# Nanobody design against a DUF3870 domain-containing protein

A surface rich in charged and small polar residues is awkward to bind, because each group that gives up its water needs a suitable partner, and there is little hydrocarbon to bury in return. The site studied here, on a DUF3870 domain-containing protein from Actinomycetes, posed that problem. Every structure and outcome below reflects a prediction of the interface, and none was measured in a laboratory.

Target: MGREIIVTGYAKMPTGTMVRALYGTLAMGARVDIETHTIIEGWASLFAPQTQKWVSELLTGRNLMSDDTEFVDRIQRDYWGSAQGAICQCYRDMVRRYRETYARQEAGSTSQHGSTPATQTGDESPMP

Starting nanobody: EVQLVESGGGLVQAGGSLRLSCVASGIIIISNLMAWYRQPPGNERDWVATISKSTANYADSVKGRFTVSRDNAKNTLYLQMNSLEPEDTATYYCWDGKNKIWGQGTLVTVSS

The two are predicted to dock like this:
Amino acid sequence: MGREIIVTGYAKMPTGTMVRALYGTLAMGARVDIETHTIIEGWASLFAPQTQKWVSELLTGRNLMSDDTEFVDRIQRDYWGSAQGAICQCYRDMVRRYRETYARQEAGSTSQHGSTPATQTGDESPMP
Amino acid sequence: EVQLVESGGGLVQAGGSLRLSCVASGIIIISNLMAWYRQPPGNERDWVATISKSTANYADSVKGRFTVSRDNAKNTLYLQMNSLEPEDTATYYCWDGKNKIWGQGTLVTVSS
């Protein structure tokens, strides 16, 4: 089952002054293969199409369950713009939302009150 | 018939190298999002590496030691594994993210 879902993340743009044109939220989203936790396609609400494409390419192929710091590291190193922090926060928010929602909806764990889940090893692998 | 077939696994001493291959038939994998996963004995399947059209991404545990690549002329995905450690012991699977298909796996055993 190659089911895909949409997950999003948000961050407020940092401002030093109140300017109507700058008063907004940065949004990030990804189409994710839920079996593998892999971003198939990602996007962000950045103004320039070239910047949107660059960020989208960095998102593609990342695993939302892995301890992978490379996206944030690349943005911090290579994105010399005012949205740098917001992009990183969007990504962290999206990862957190994915993991929390997945745990709630897909993992189905019953061990919330301390019981050991010994009846099933959780072998939902697509492997034959 | 569409399938992915992994090969190149085996027994290797710690510090050694192996090169895994994933040959696609019935489909063309040029530009597809492709990935390697591994399943250690008795454990869940872990992400190893992903290659897209322009970039490759790696799990922190293998970064610097493993390299994913593909040969478009041979319709084949590779995983070069260097500086192998006993914790790299697993069955390695390749995955095509466009077609949502898995290979059958190839076993890598790293002895100390």
């Amino acid at each position: 089952m190659g089911r895909e879902i949409i997950v999003t993340g948000y961050a407020k743009m940092p401002t030093g002054t109140m300017v109507r044109a700058l008063y907004g939220t940065l949004a990030m989203g990804a189409r994710v293969d839920i079996e593998t936790h892999t971003i198939i396609e990602g996007w962000a609400s950045l103004f320039a199409p070239q910047t949107q494409k660059w960020v989208s390419e960095l998102l593609t192929g990342r695993n939302l369950m892995s301890d992978d710091t490379e996206f944030v590291d690349r943005i911090q190193r290579d994105y010399w713009g005012s949205a740098q922090g917001a992009i990183c926060q969007c990504y962290r928010d999206m990862v957190r939302r994915y993991r929390e929602t997945y745990a709630r909806q897909e993992a189905g764990s019953t061990s919330q009150h301390g019981s050991t889940p010994a009846t099933q090893t959780g072998d939902e692998s697509p492997m034959p | 018939e569409v399938q992915l077939v992994e090969s190149g696994g085996g027994l290797v001493q710690a510090g050694g190298s192996l090169r895994l291959s994933c040959v696609a038939s019935g489909i063309i994998i040029i530009s597809n999002l492709m990935a390697w996963y591994r399943q250690p004995p008795g454990n869940e399947r872990d992400w190893v590496a992903t290659i897209s059209k322009s970039t490759a991404n790696y799990a922190d545990s293998v970064k610097g030691r493993f390299t994913v690549s593909r040969d478009n002329a041979k319709n084949t995905l590779y995983l070069q594994m260097n500086s192998l450690e006993p914790e790299d012991t697993a069955t390695y699977y390749c995955w095509d993210g466009k077609n949502k298909i898995w290979g059958q796996g190839t076993l890598v055993t790293v002895s100390s």

Residues are numbered sequentially along each chain, without an antibody numbering scheme. They belong to the nanobody unless marked as the target's. Each step changed the best design so far, called the template.

In the starting model, Leu33 in CDR1 and Thr50 and Asn57 in CDR2 met the target around its Thr60–Arg62 loop. In CDR3, Trp95 lay on target Asp33, Thr36 and Thr38, while Lys100 formed salt bridges with target Glu4 and Asp33. Framework residues, including Tyr37, Trp47 and Trp102, added further contacts.

## Step 1

The Ser54Asp + Asn57Phe variant had lower predicted affinity than the template and was dropped. In CDR2, Asn57 had hydrogen-bonded to target Arg62 and the backbone of target Thr60. Phenylalanine packed against target Gly61 and Arg62, but its ring cannot make those bonds. Ser54 had grazed target Glu57, whereas aspartate made no lasting contact, perhaps through charge repulsion. The nanobody also shifted, losing hydrogen bonds from Tyr37 and Trp102.

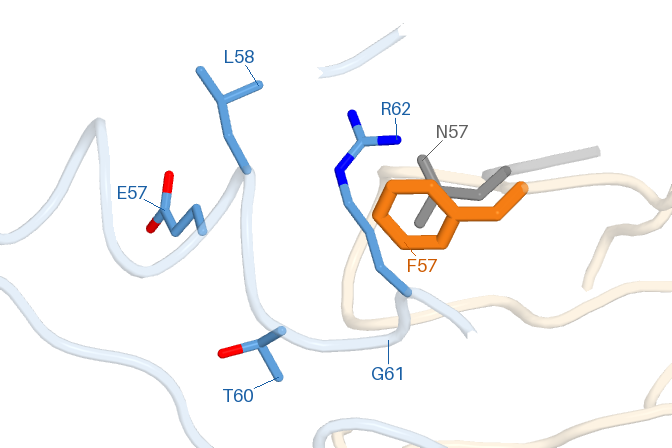
Asn57Phe near target Thr60, Gly61 and Arg62, with the old side chain gray, the new one orange and target residues blue. Only one of the repeated predictions is pictured each time, with dashes for its possible hydrogen bonds; the description keeps to bonds found in a majority of the models.

## Step 2

Leu33Ser + Asn57Tyr performed far worse than the template in the prediction, and no reliable binding mode emerged. Serine removed most of the hydrocarbon that Leu33 had placed against target Thr38 and Gly61, while tyrosine replaced a compact hydrogen-bonding amide with a large ring. Either could have been responsible.

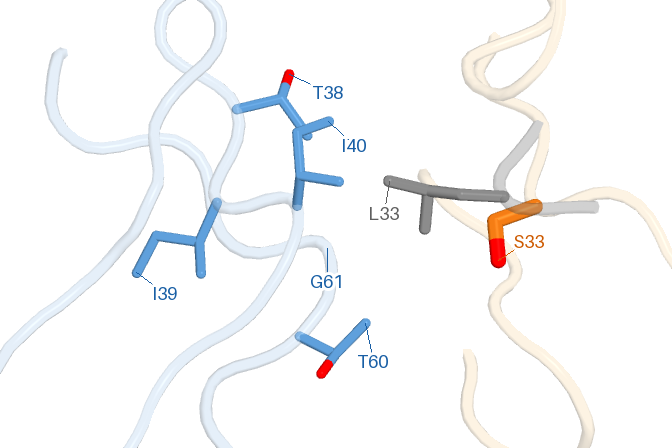
Leu33Ser, overlaid on the template's pose, beside target Thr38, Ile40 and Gly61.

## Step 3

With Thr50Ile + Ser52Ile + Thr55Glu + Asn57Gly, modelled engagement fell sharply, and the nanobody could not be placed with confidence. These CDR2 changes removed the side chains at 50 and 57 that had hydrogen-bonded to the target loop. They also added bulk near target Thr60 and an acid near target Glu57, so several causes were plausible.

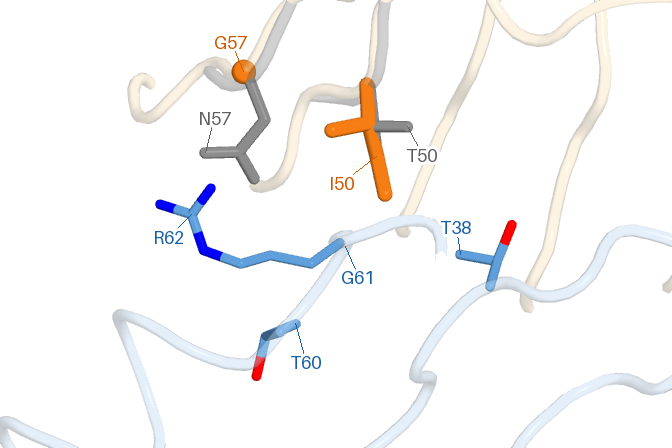
Thr50Ile and Asn57Gly, overlaid on the template's pose, near target Thr60, Gly61 and Arg62.

## Step 4

Predicted affinity for Thr50His + Tyr58Asn was far below the template's, with no dependable pose. Thr50 had sat against target Gly61 and bonded to its backbone, a close approach that may leave no room for a ring. Tyr58 had only brushed target Asp68, although it might also have supported CDR2. The starting design remained the template.

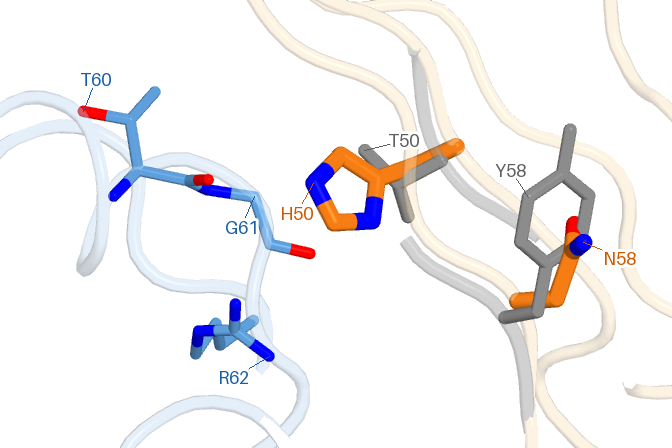
Thr50His and Tyr58Asn, overlaid on the template's pose, with target Thr60, Gly61 and Arg62.

## Step 5

Asn32His + Ser52Thr + Ser54Trp + Thr55Asn performed better in the prediction and became the template. Three marginal CDR2 contacts turned into definite ones. Thr52, with its extra methyl group, packed on target Thr60. Trp54 covered target Glu57 and Thr60 and hydrogen-bonded to that glutamate, while Asn55 bonded to the glutamate's backbone.

Tryptophan probably suited this spot because it combines a broad face with an NH donor, though no change was tested alone. Position 32 in CDR1 made no regular contact before or after.

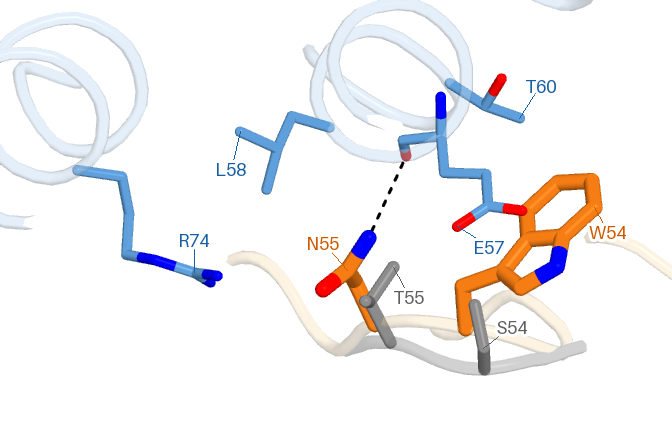
Ser54Trp and Thr55Asn beside target Glu57, Leu58 and Thr60.

## Step 6

Ile28Ser + Leu33Ile improved modelled engagement, and both CDR1 changes were carried forward. In the template, Leu33 had touched target Thr38, Ile40 and Gly61. Isoleucine kept the contact with target Ile40 and exchanged the others for target Thr60. Its branch close to the backbone may fit better between the target's strand and loop. Position 28 stayed clear of the target, so any contribution it made was presumably indirect.

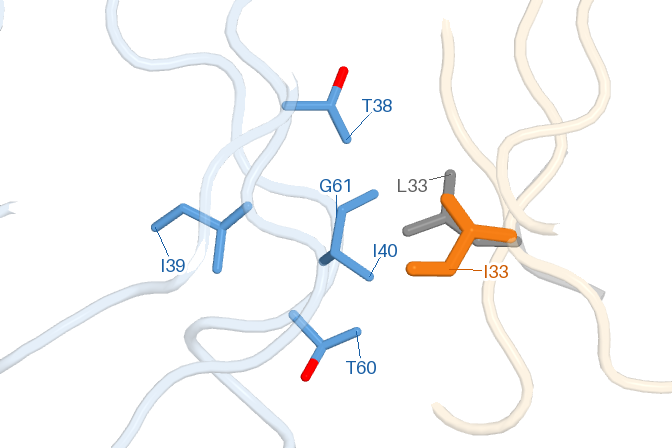
Leu33Ile among target Thr38, Ile40, Thr60 and Gly61.

## Step 7

Thr52Glu + Trp54Glu had much lower predicted affinity than the template. Glu52 only skimmed target Thr60, and Glu54 retained none of the tryptophan's packing or hydrogen bonding. The pose moved, and Ile33 also lost its hold on target Thr60. Two carboxylates near target Glu57 would be expected to repel it, besides being costly to strip of water.

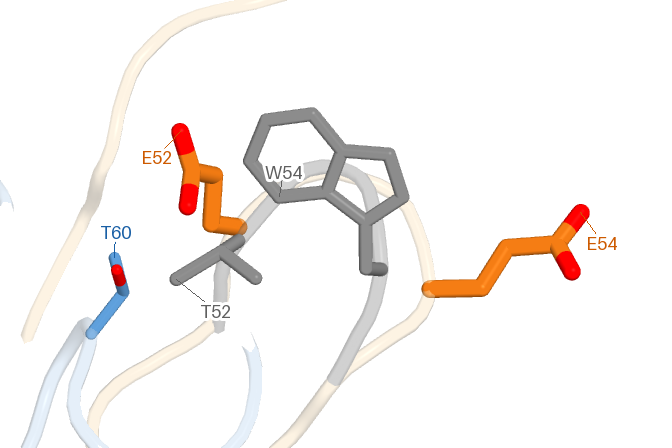
Thr52Glu and Trp54Glu near target Thr60, with the template overlaid on the variant's pose.

## Step 8

Ile30Glu + Ala56Ile + Asn57His + Asn99Glu outperformed the template in the prediction and replaced it. By this stage, Asn57 had been making only a hydrogen bond to target Arg62. Histidine instead bonded to the backbone of target Thr60 and packed against target Gly61 and Arg62. Its polar ring may have combined the packing of Phe57 with the bonding capacity of asparagine.

Ile56 lightly touched target Glu70, and positions 30 and 99, in CDR1 and CDR3, remained out of contact. The gain came despite the loss of a salt bridge between framework Lys63 and target Asp68.

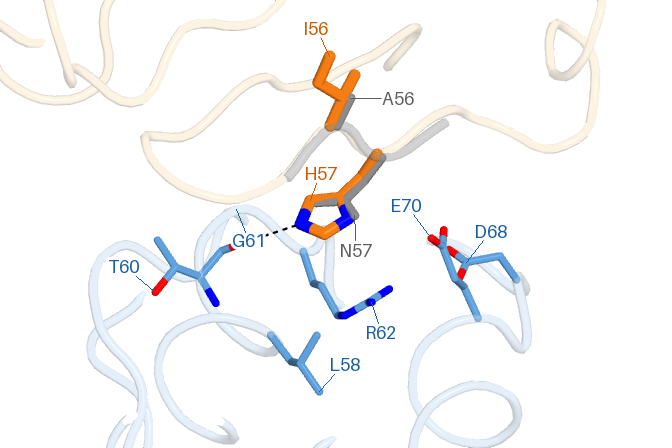
Asn57His and Ala56Ile with target Thr60, Gly61, Arg62 and Glu70.

## Step 9

Trp54Arg + Asn55Ser reduced modelled engagement and was not kept. Arg54 packed on target Glu57 and formed a salt bridge with it, but it no longer covered target Thr60 and came close to the like charge of target Lys53. Serine lost the backbone hydrogen bond of Asn55. The new ion pair apparently did not make up for these costs.

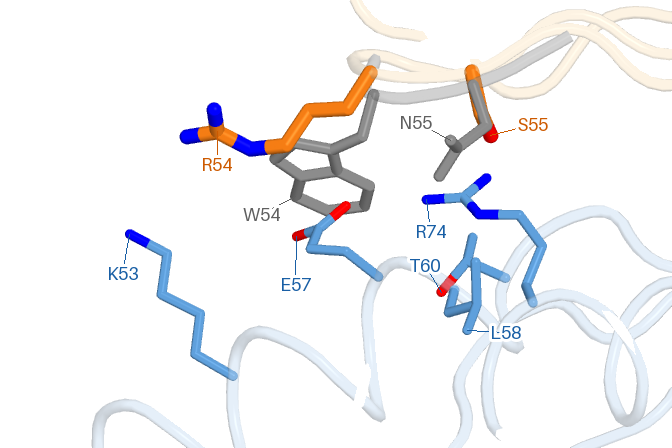
Trp54Arg and Asn55Ser near target Lys53, Glu57 and Thr60.

## Step 10

The predicted affinity of Ile33Val + Gly97Val was much lower than the template's. One carbon shorter than isoleucine, Val33 lost target Ile40 and made only glancing contact with target Thr60 and Gly61. In CDR3, Gly97 had just reached target Ile40. Val97 packed on target Thr38, while Trp95 lost that same contact, suggesting that the new side chain displaced it. Trp102 also stopped packing on target Glu35, and Asp60 approached the like charge of target Asp68.

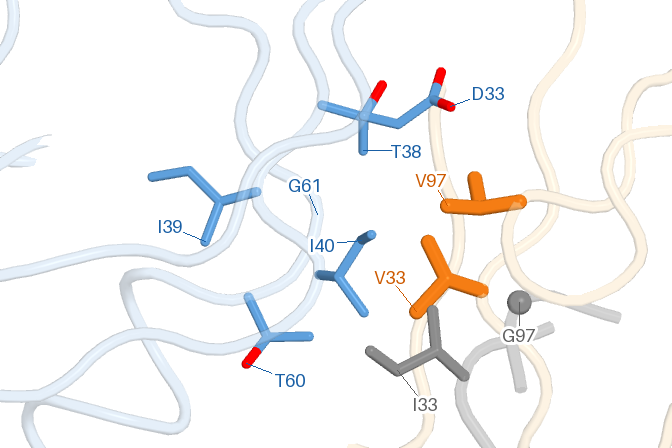
Ile33Val and Gly97Val with target Asp33, Thr38, Ile40 and Thr60.

## Step 11

Ile33Phe + Trp54Gln + Ile56Arg + Lys100Asn fared far worse than the template in the prediction, yielding no trustworthy complex. Phenylalanine may have been too large for the space by target Ile40, and glutamine lacks the broad face of Trp54. Asparagine could not preserve the salt bridges from Lys100 to target Glu4 and Asp33. The effect of Arg56, near target Glu70, could not be separated from these.

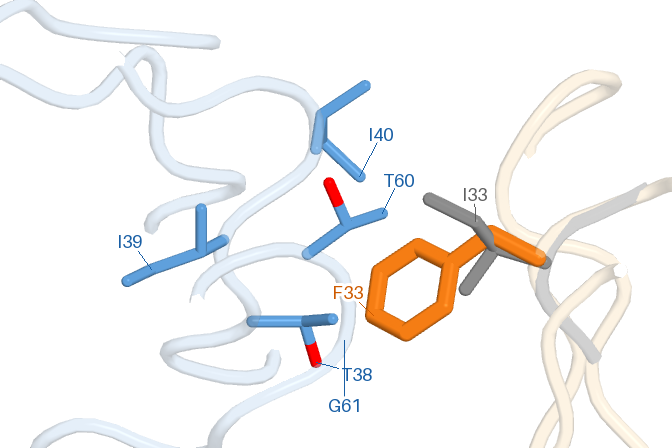
Ile33Phe, overlaid on the template's pose, among target Thr38, Ile40 and Thr60.

## Step 12

Modelled engagement declined with Ser28Ile + Lys53Arg + Trp54Arg + Lys98Glu. As in step 9, Arg54 paired with target Glu57, gave up target Thr60 and sat near target Lys53. Arg53 only grazed target Glu57, and positions 28 and 98 made no consistent contact. Asn55 was retained this time, which strengthened the inference that arginine was a poorer fit than tryptophan at 54.

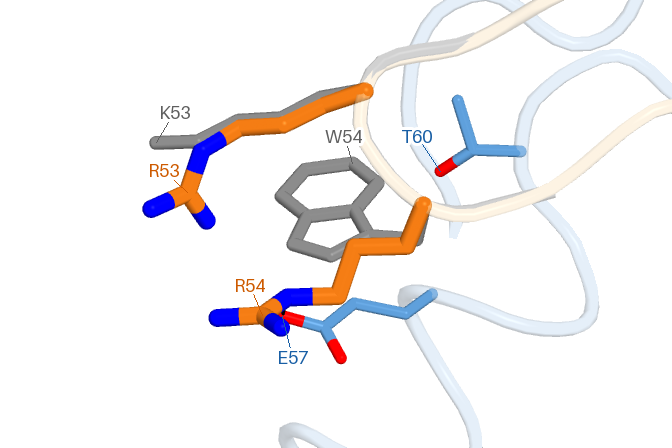
Trp54Arg and Lys53Arg near target Glu57 and Thr60.

## Step 13

Trp54Tyr + Asn55Gln + His57Leu + Gly97Glu had far lower predicted affinity, and its placement on the target was uncertain. Leucine could not reproduce the hydrogen bond from His57 to the backbone of target Thr60. Tyrosine and glutamine kept their donors but probably moved them relative to target Glu57. Glu97 introduced bulk and charge near the nonpolar target Ile40.

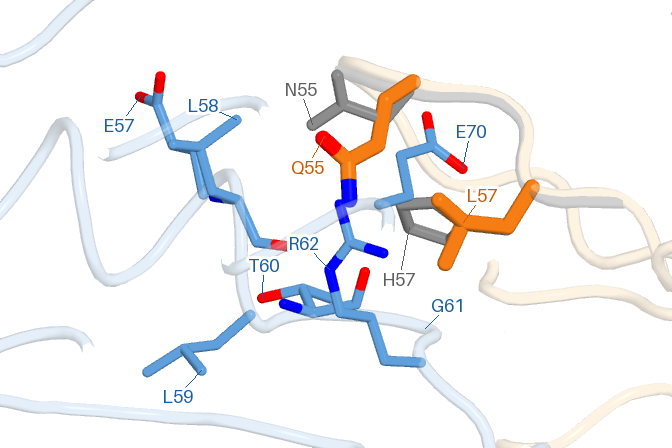
His57Leu and Asn55Gln, overlaid on the template's pose, along target Glu57 to Arg62.

## Step 14

Ile33Val + Thr52Asn + Trp54Phe + Asn55Ser performed much worse than the template in the prediction. Asn52 kept the packing on target Thr60 and added a bond to its backbone, but His57 lost its own bond there. Phe54 touched only target Glu57, with no donor to offer it. Ser55 fell out of contact, and Val33 again made only faint contacts. One new hydrogen bond seemingly could not offset so much loosening.

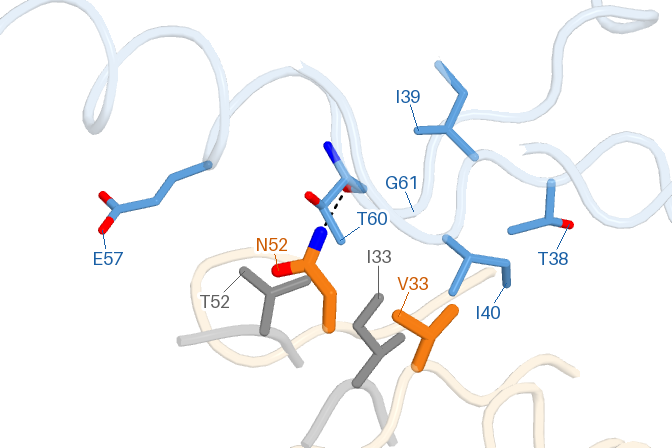
Ile33Val and Thr52Asn with target Thr38, Ile40, Thr60 and Gly61.

## Step 15

Asn55Ile + Ile56Ala + Gly97Leu + Lys100Pro greatly reduced modelled engagement. Ile55 traded a backbone hydrogen bond for packing on target Leu58, while position 56 still only brushed target Glu70. Pro100 touched target Met1 but gave up both salt bridges of lysine. Leu97 lay on target Asp33 and Thr38, exactly the contacts that Trp95 lost, echoing the apparent crowding in step 10. Tyr37 also lost its bond to the backbone of target Thr36, although His57 gained one to target Arg62.

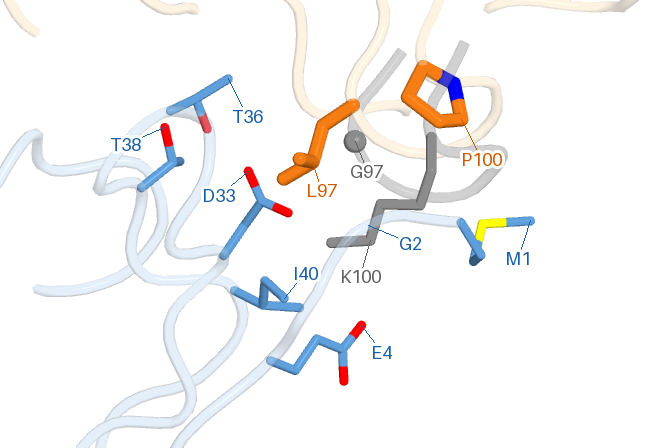
Lys100Pro and Gly97Leu near target Met1, Glu4, Asp33 and Thr38.

## Step 16

For Ile33Val + Thr50Pro + Thr52Ser + Asn55Tyr, predicted affinity was far below the template's, and no convincing pose was found. Valine and serine each removed a carbon from a side chain that had packed on target Thr60. Proline may have distorted the backbone facing target Gly61, and tyrosine replaced the amide bonded to the backbone of target Glu57.

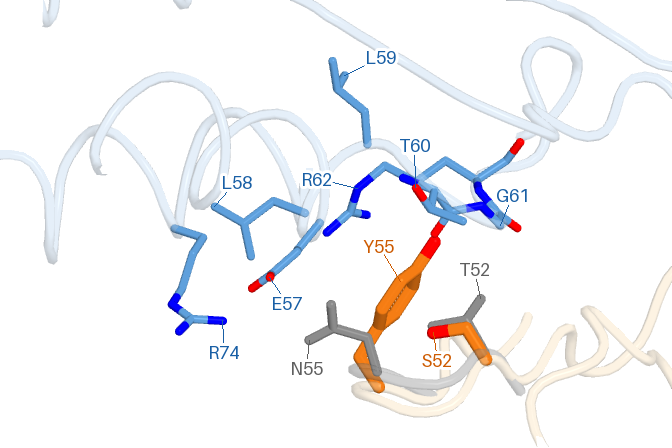
Asn55Tyr and Thr52Ser, overlaid on the template's pose, near target Glu57, Leu58 and Thr60.

## The resulting design

The best design was the step 8 variant, which also carried the changes from steps 5 and 6. It was predicted to bind far better than the starting nanobody, with a confidently modelled interface.

Final nanobody: EVQLVESGGGLVQAGGSLRLSCVASGISIESHIMAWYRQPPGNERDWVATITKWNIHYADSVKGRFTVSRDNAKNTLYLQMNSLEPEDTATYYCWDGKEKIWGQGTLVTVSS

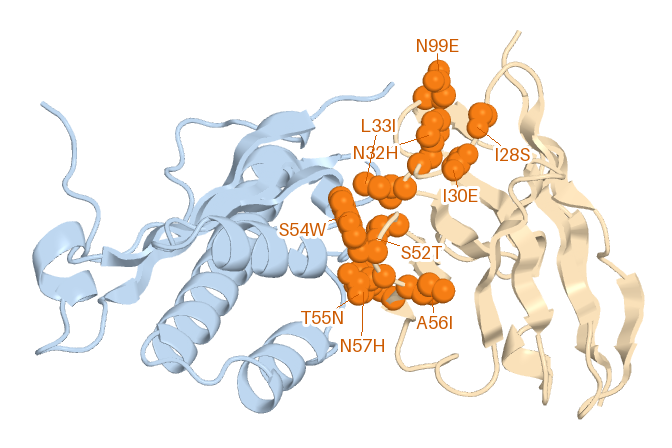
The final complex, with the target pale blue, the nanobody pale orange and side chains that differ from the start as orange spheres.

## What this target wants from a binder

The predictions favored close packing around target Thr60, combined with hydrogen bonds to the neighboring residues. That meant a branched hydrophobe the size of isoleucine at 33, compact threonines at 50 and 52, and a broad ring with a donor, tryptophan, at 54. A short amide at 55 and a small polar ring at 57 reached the target's backbone.

The other side of the interface kept its original residues: Tyr37, Trp47, Trp95 and Trp102 for aromatic packing, and a positive Lys100 for target Glu4 and Asp33. Glycine at 97 appeared to leave room for Trp95.

The predictions disfavored acids in CDR2 near target Glu57, arginine at 54, smaller or aromatic residues at 33, nonpolar side chains at 57 and bulk at 50 or 97. Because every step combined changes, these preferences remain inferences about individual positions.